Substitutions in a minibinder against a heparinase II/III-family protein

The binder covers a mixed surface of helix, strand and loop on its target, a heparinase II/III-family protein from Gammaproteobacteria. One stretch carries several glutamates, with a glutamine, a glycine and a leucine among them. Nearby lie a serine-bearing loop and a helix that presents a leucine and an arginine.

Target sequence: MKIFTIDESTKNPLELTQVKGHLWKAPQEVEALAKNGKLWHLIGWHDSKQFGFYHKRKAVTINLREVEIVSINYMTRAKGKGWVALEVKYHDNVGVYPILESKTYKKEALEWCMEKIEVLQEAIGLEIEVNNYGHDC

Starting binder: MLKEIRKIIKSKEDAEAFVDEMDELKKKNPDEAIKKLRMAVIVMRYLGIEKDSELDIKAKKILKEIDKILDKQ

The predicted pose of the binder on its target:
Amino acid sequence: MKIFTIDESTKNPLELTQVKGHLWKAPQEVEALAKNGKLWHLIGWHDSKQFGFYHKRKAVTINLREVEIVSINYMTRAKGKGWVALEVKYHDNVGVYPILESKTYKKEALEWCMEKIEVLQEAIGLEIEVNNYGHDC
Amino acid sequence: MLKEIRKIIKSKEDAEAFVDEMDELKKKNPDEAIKKLRMAVIVMRYLGIEKDSELDIKAKKILKEIDKILDKQ
Repeated sequence: MKIFTIDESTKNPLELTQVKGHLWKAPQEVEALAKNGKLWHLIGWHDSKQFGFYHKRKAVTINLREVEIVSINYMTRAKGKGWVALEVKYHDNVGVYPILESKTYKKEALEWCMEKIEVLQEAIGLEIEVNNYGHDC
Repeated sequence: MLKEIRKIIKSKEDAEAFVDEMDELKKKNPDEAIKKLRMAVIVMRYLGIEKDSELDIKAKKILKEIDKILDKQ
């Protein structure tokens, strides 16, 4: 298992999202490290089978084998709020699920994703695609 | 590990050799091979080796073979 501190700042514009399609826990080693560290640190980890994130006492674990695509997806604002998210698409068209998201488009959130993309890829163990969904109407 | 693989793979020829090395490693240490080969695919993109190129297809085939080996454990 390899563990990464992805972001140490208090200015991370994305929130870890615990949705029904994810496992809402981390390995004990990761939780122990996170409990001894700073609350606002975004921690990632992976081994040969799984990757995950821990942030503000929330955790997500995802099986690498189930993943078809991991992507940074965004929709800029027009009449609505837009959004920015790190999302996972599972095989068998189960759907697309957010991992880290801002429910409002902020240029700062997209910039954070692009700044962190290399360490995010290293933490996940997969390449990350970037997709512009246009603007909301 | 990504930084280590970036130092090893500096060209398309390096990437080809590394993919072959992971193909040989897969039976002896499938856990190491799959982790390293996943990183190698990322480094290949940094070098401009695109998705669905001949080398990318080869790498992804080997990744699927390693998944099968790990399933038998």

Every verdict on binding comes from a predicted interface, so structures and outcomes alike are computed rather than measured.

At the start, binder helix 3 reaches from target S48 across G125 to E127. Helix 1 meets target E118 and E122, while helix 4 meets target R65. Each design is made from, and compared with, the best one so far, called the reference. The starting binder is the first reference.

What happens when the binder takes L2V, I34L and Y46L together? The design is computed to be unfavorable. In the reference, L2 in helix 1 rests against target E122 and forms a backbone hydrogen bond with it. In helix 3, I34 grazes target S48, and Y46 lies against target E118 while hydrogen bonding to Q121. Leucine cannot make that side-chain bond, but the design has no reliable placement on the target, and no single substitution can be blamed.

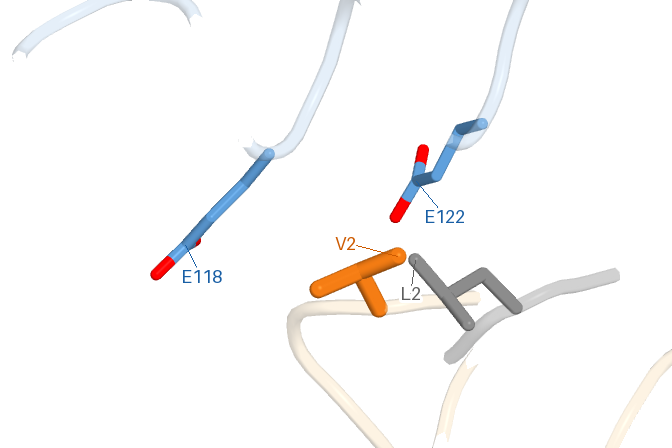
L2V is shown near target E118 and E122, with the old side chain gray, the new one orange and target residues blue. Each close-up shows one of several predicted models, with close polar atoms joined by dashes; the text goes by what most predictions agree on, which may be fewer bonds.

How does L2E fare alone? It is computed to be unfavorable, and the starting binder remains the reference. The leucine beside target E122 becomes an acid, so repulsion between like charges is a plausible cause, although no dependable bound structure is available to show it.

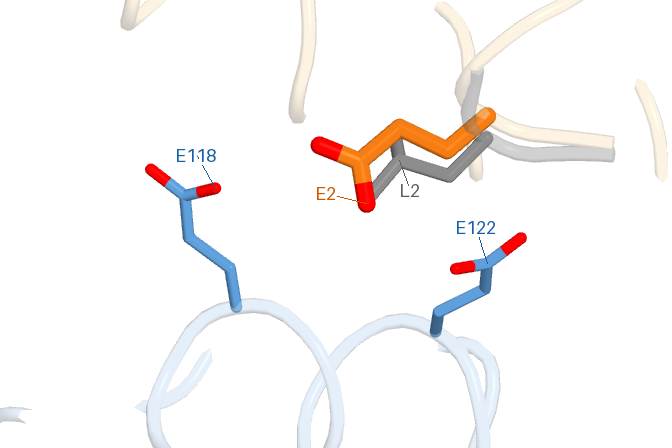
L2E is shown with target E118 and E122.

What does K35M do in helix 3? This substitution is computed to be strongly favorable and is carried forward in a new reference. The lysine touches only target S48, whereas methionine lies against target K2, H46, D47 and S48. A flexible, uncharged side chain probably settles more fully against this patch, and it avoids bringing a positive charge near target K2.

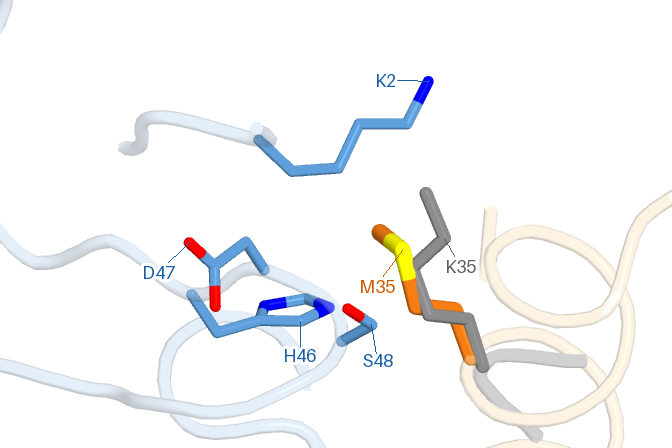
K35M is shown with target K2, H46, D47 and S48.

What follows from I34L, R38E, I42P and R45E, all in helix 3? The set is computed to be strongly unfavorable. In the reference, I34 touches target S48, and R38 hydrogen bonds to that serine's backbone while leaning on target L64 and G125. Binder I42 covers target Q121, L126 and E127, and R45 forms a salt bridge with that same E127. The design finds no convincing position. Proline may distort the helix, and the new acids may be repelled by an already acidic surface.

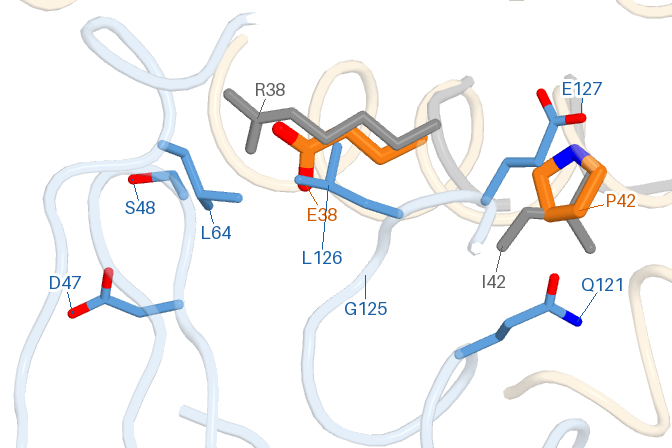
I42P and R38E are overlaid on the reference pose near target S48, L64, Q121 and L126.

How does the binder respond to M39L, K51F and L70F? The computed result is highly unfavorable, with no trustworthy bound arrangement. Before the change, M39 in helix 3 sits against target E122 and G125, loop residue K51 pairs with target E129, and L70 in helix 4 skims target S48 and K49. Phenylalanine cannot replace a salt bridge, and branched leucine may fit less well than methionine, but their effects cannot be separated.

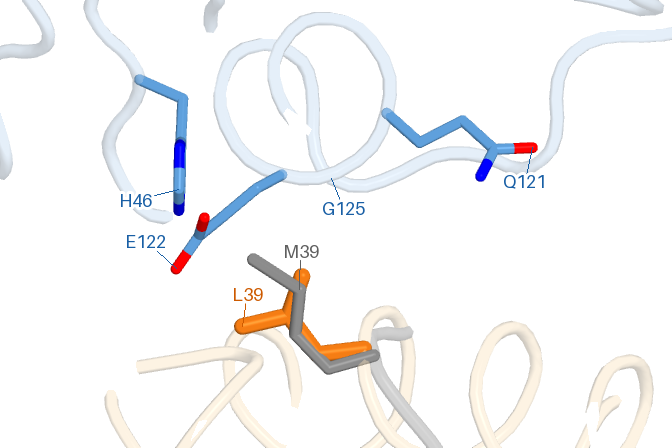
M39L is shown with target H46, Q121, E122 and G125.

What is the effect of I34S, R38H, I42T and K51Y? Together they are computed to be very unfavorable, and the binder's position becomes uncertain. Serine and threonine offer less nonpolar surface where the isoleucines meet target S48 and the region around L126. Histidine may be too short to make the hydrogen bond from R38 to the target backbone, and tyrosine lacks the charge that pairs K51 with target E129.

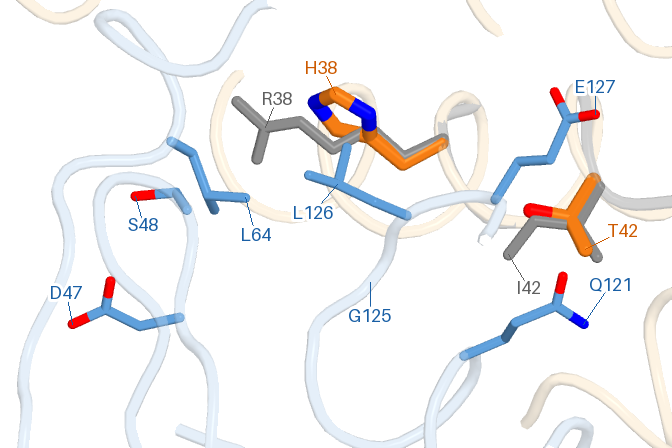
I42T and R38H are overlaid on the reference pose near target S48, G125, L126 and E127.

Where do L2E, D31Y, R38Q and D71Y lead? They give a design computed to be strongly unfavorable, whose contacts cannot be read with confidence. Besides altering L2 and R38, it removes two aspartates: D31 in helix 3, which hydrogen bonds to target S48, and D71 in helix 4, which forms a salt bridge with target R65. Bulky, neutral tyrosines may suit neither site, though L2E is already unfavorable alone in the starting binder.

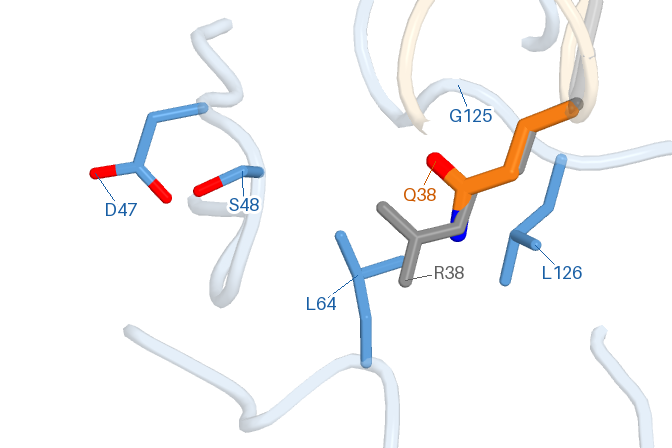
R38Q is overlaid on the reference pose near target S48, L64 and G125.

How do L2R, R6Q and R38Q compare with the reference? They are computed to be highly unfavorable, and no reliable complex emerges. Glutamine at position 6 gives up the helix 1 salt bridge to target E118, and at position 38 it shortens the reach toward target S48. An arginine in place of L2 might complement target E122, but any such benefit fails to rescue the combination.

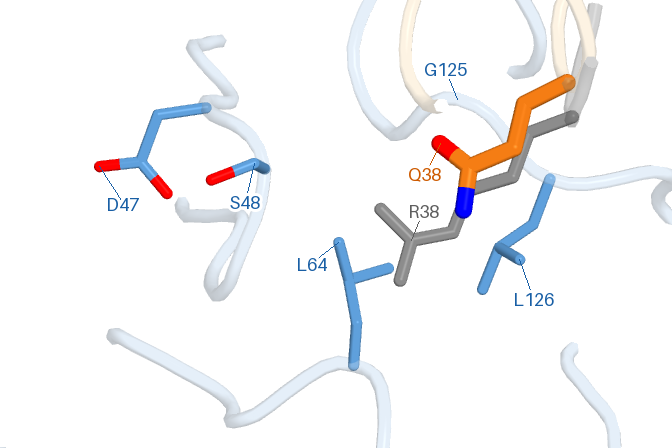
R38Q is shown with target D47, S48, L64, G125 and L126.

What comes of K3E, R6K and Y46L? The combination is computed to be favorable, and all three substitutions join M35 in the reference. In helix 1, K6 keeps the salt bridge to target E118, while position 3, previously without a steady contact, now puts a like charge near that glutamate. Binder L46 loses the tyrosine's hydrogen bond to target Q121 and only brushes E118. These contacts do not explain the gain, but they show that this hydrogen bond is dispensable here.

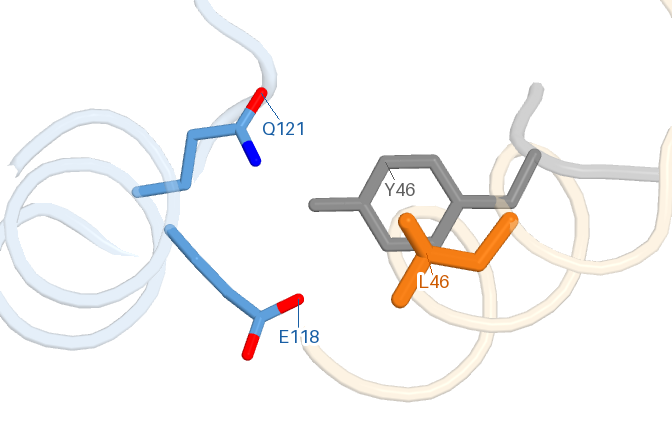
Y46L is shown with target E118 and Q121.

What happens with R38L, L46N and K51E? A strongly unfavorable outcome is computed, without a credible placement. Leucine's side chain cannot donate the hydrogen bond that R38 gives to target S48, and E51 sets an acid where lysine pairs with target E129. Either seems a likelier cause than losing the light touch of L46 on target E118.

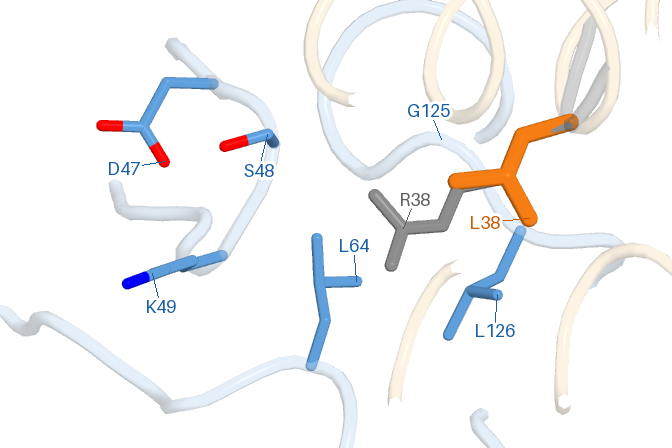
R38L is overlaid on the reference pose near target S48, L64 and G125.

How does a design with I42E, L70N and D71S fare? It is computed to be very unfavorable and cannot be positioned reliably. Replacing I42, which rests on target Q121 and L126, probably forces a charge into a site suited to nonpolar contact. In helix 4, serine forfeits the salt bridge from D71 to target R65, while asparagine replaces a leucine that only just reaches target S48 and K49.

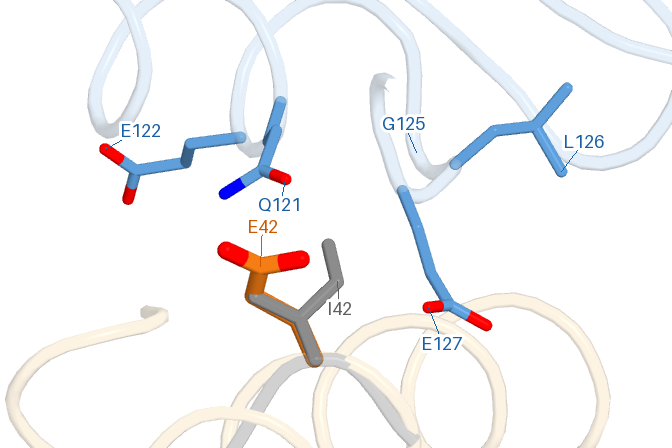
I42E is overlaid on the reference pose near target Q121, L126 and E127.

What do M39N, I42N and D67Q do together? Their effect is computed to be strongly unfavorable, leaving the bound arrangement unresolved. In the reference, M39 and I42 cover target Q121, E122, G125 and L126 between them, while D67 in helix 4 makes only glancing contact with target R65. Short, polar asparagines probably cover that stretch poorly and are costly to remove from water.

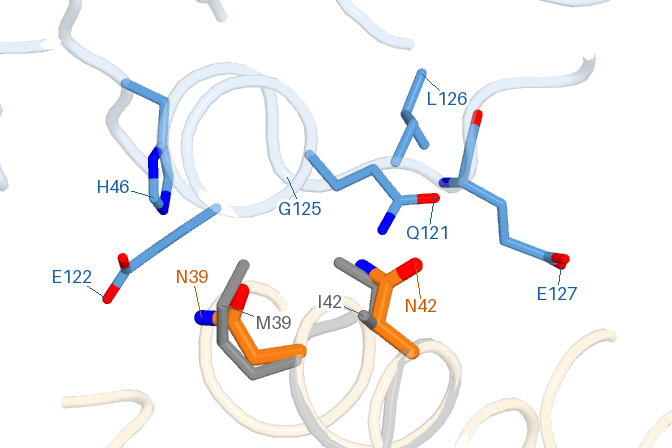
I42N and M39N are overlaid on the reference pose near target Q121, E122, G125 and L126.

What is the result of E13K in helix 2? The substitution is computed to be roughly neutral and is not kept. Neither side chain has a lasting contact with the target, which probably explains why even a charge reversal matters so little.

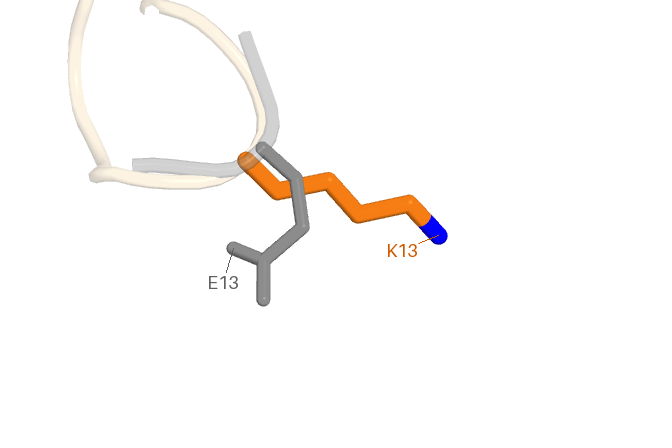
E13K is shown with no target residue close enough to draw.

How does the binder respond to K10R, K12E, K36N and D67E? This design is computed to be favorable and becomes the reference, with all four substitutions retained. Positions 10 in a loop, 12 in helix 2 and 36 in helix 3 have no steady target contact before or after, and position 67 loses its faint contact with target R65. The contacts leave the gain unexplained, although an indirect effect on the binder's fold or charge distribution is possible.

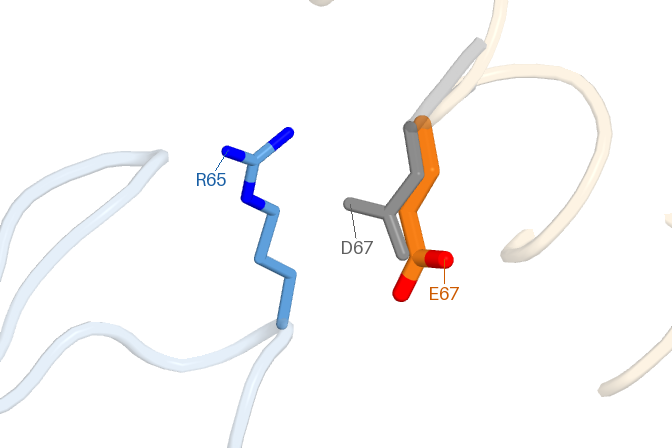
D67E is shown with target R65.

What follows from E3R, M39L, I42L and K51E? The group is computed to be highly unfavorable, with no dependable pose. Arginine removes the like charge near target E118, but E51 replaces the partner of target E129 with an acid. The leucines preserve nonpolar character while changing the shapes presented to target G125 and L126, so charge, shape or both may be responsible.

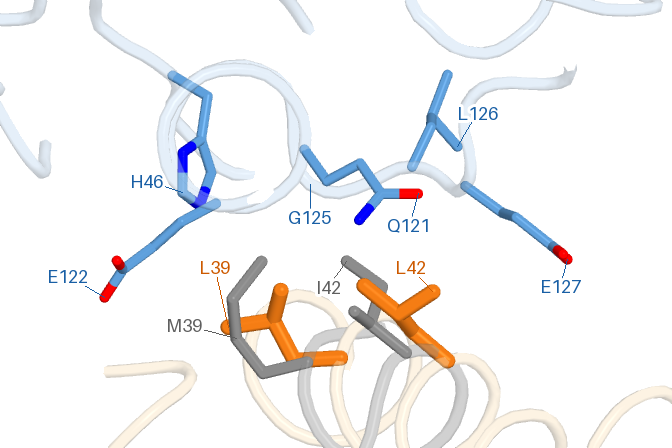
I42L and M39L are shown with target Q121, E122, G125, L126 and E127.

What does K6R do by itself? Restoring the starting arginine is computed to be about neutral, so K6 stays. Both residues form the salt bridge with target E118, suggesting that either positive side chain serves. Elsewhere, binder R38 and M39 lose contact with target G125 at no evident net cost.

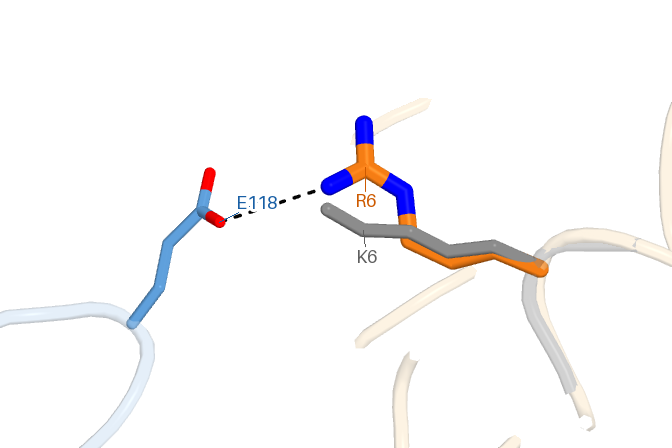
K6R is shown with target E118.

How does R45M in helix 3 compare with the reference? It is computed to be strongly unfavorable. Methionine still lies against target E127, and binder I42 gains contact with target G125, but the salt bridge to E127 disappears. Because this substitution comes alone, it is good evidence that the site needs the charge pairing and that nonpolar contact does not compensate.

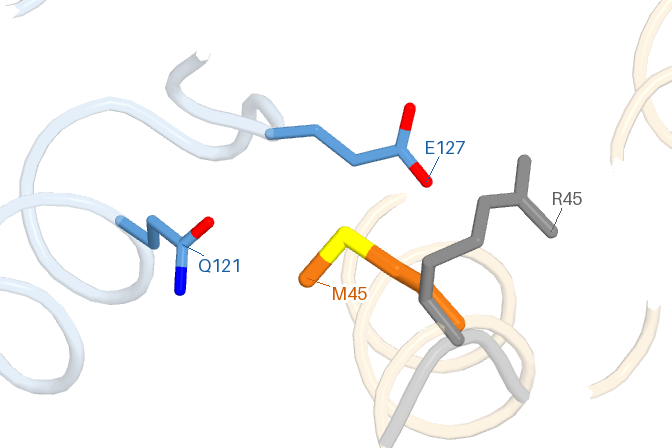
R45M is shown with target Q121 and E127.

What comes of L2A, R38N and K60Y? The computed outcome is very unfavorable, and the design has no clear position on the target. Alanine trims the side chain that rests on target E122, and asparagine probably cannot span target S48, L64 and G125 as arginine does. Binder K60 in helix 4 only grazes target E127, and the tyrosine's contribution is unknown.

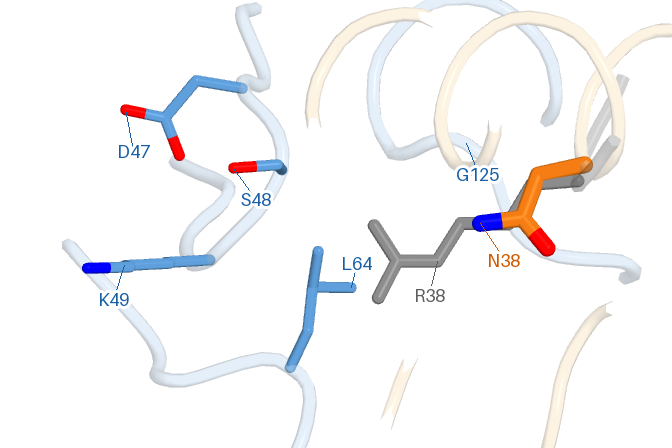
R38N is shown with target D47, S48, K49, L64 and G125.

The best design overall carries K3E, R6K, K10R, K12E, K35M, K36N, Y46L and D67E. It is computed to be far more favorable than the start, and its interface is predicted with confidence.

Final binder: MLEEIKKIIRSEEDAEAFVDEMDELKKKNPDEAIMNLRMAVIVMRLLGIEKDSELDIKAKKILKEIEKILDKQ

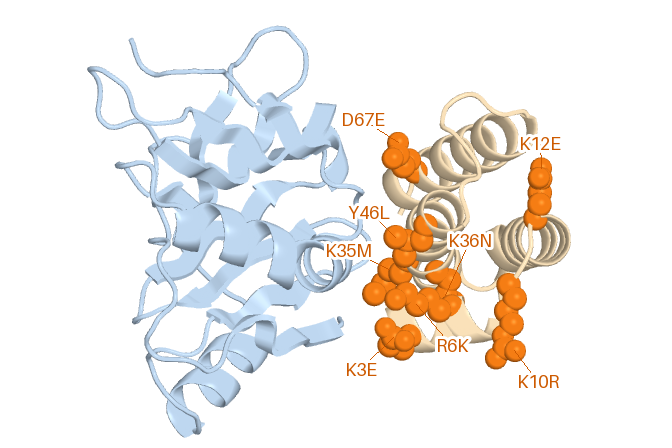
The whole final complex is shown with the target pale blue, the binder pale orange and side chains that differ from the start as orange spheres.

The predictions favor a binder whose helix 3 carries the interface. The clearest preferences, each isolated by a single substitution, are methionine over lysine at position 35, against target H46, D47 and S48; arginine over methionine at 45, paired with target E127; and, in helix 1, leucine over glutamate at 2, beside target E122. The predictions also favor a long hydrogen-bond donor, R38, at the target S48 backbone, with nonpolar M39 and I42 over the stretch from target Q121 to E127. Every design that alters these three is strongly unfavorable, though none changes one of them alone.

Around this core, the favored designs keep D31 and I34 on target S48 and maintain complementary charges: lysine or arginine at 6 for target E118, K51 for target E129 and D71 for target R65. Binder position 46 can do without its hydrogen bond. With the caution that grouped substitutions share the blame, the predictions argue against shortening R38, putting polar residues at 39 or 42, introducing proline into helix 3, and neutralizing or reversing the charges that form salt bridges.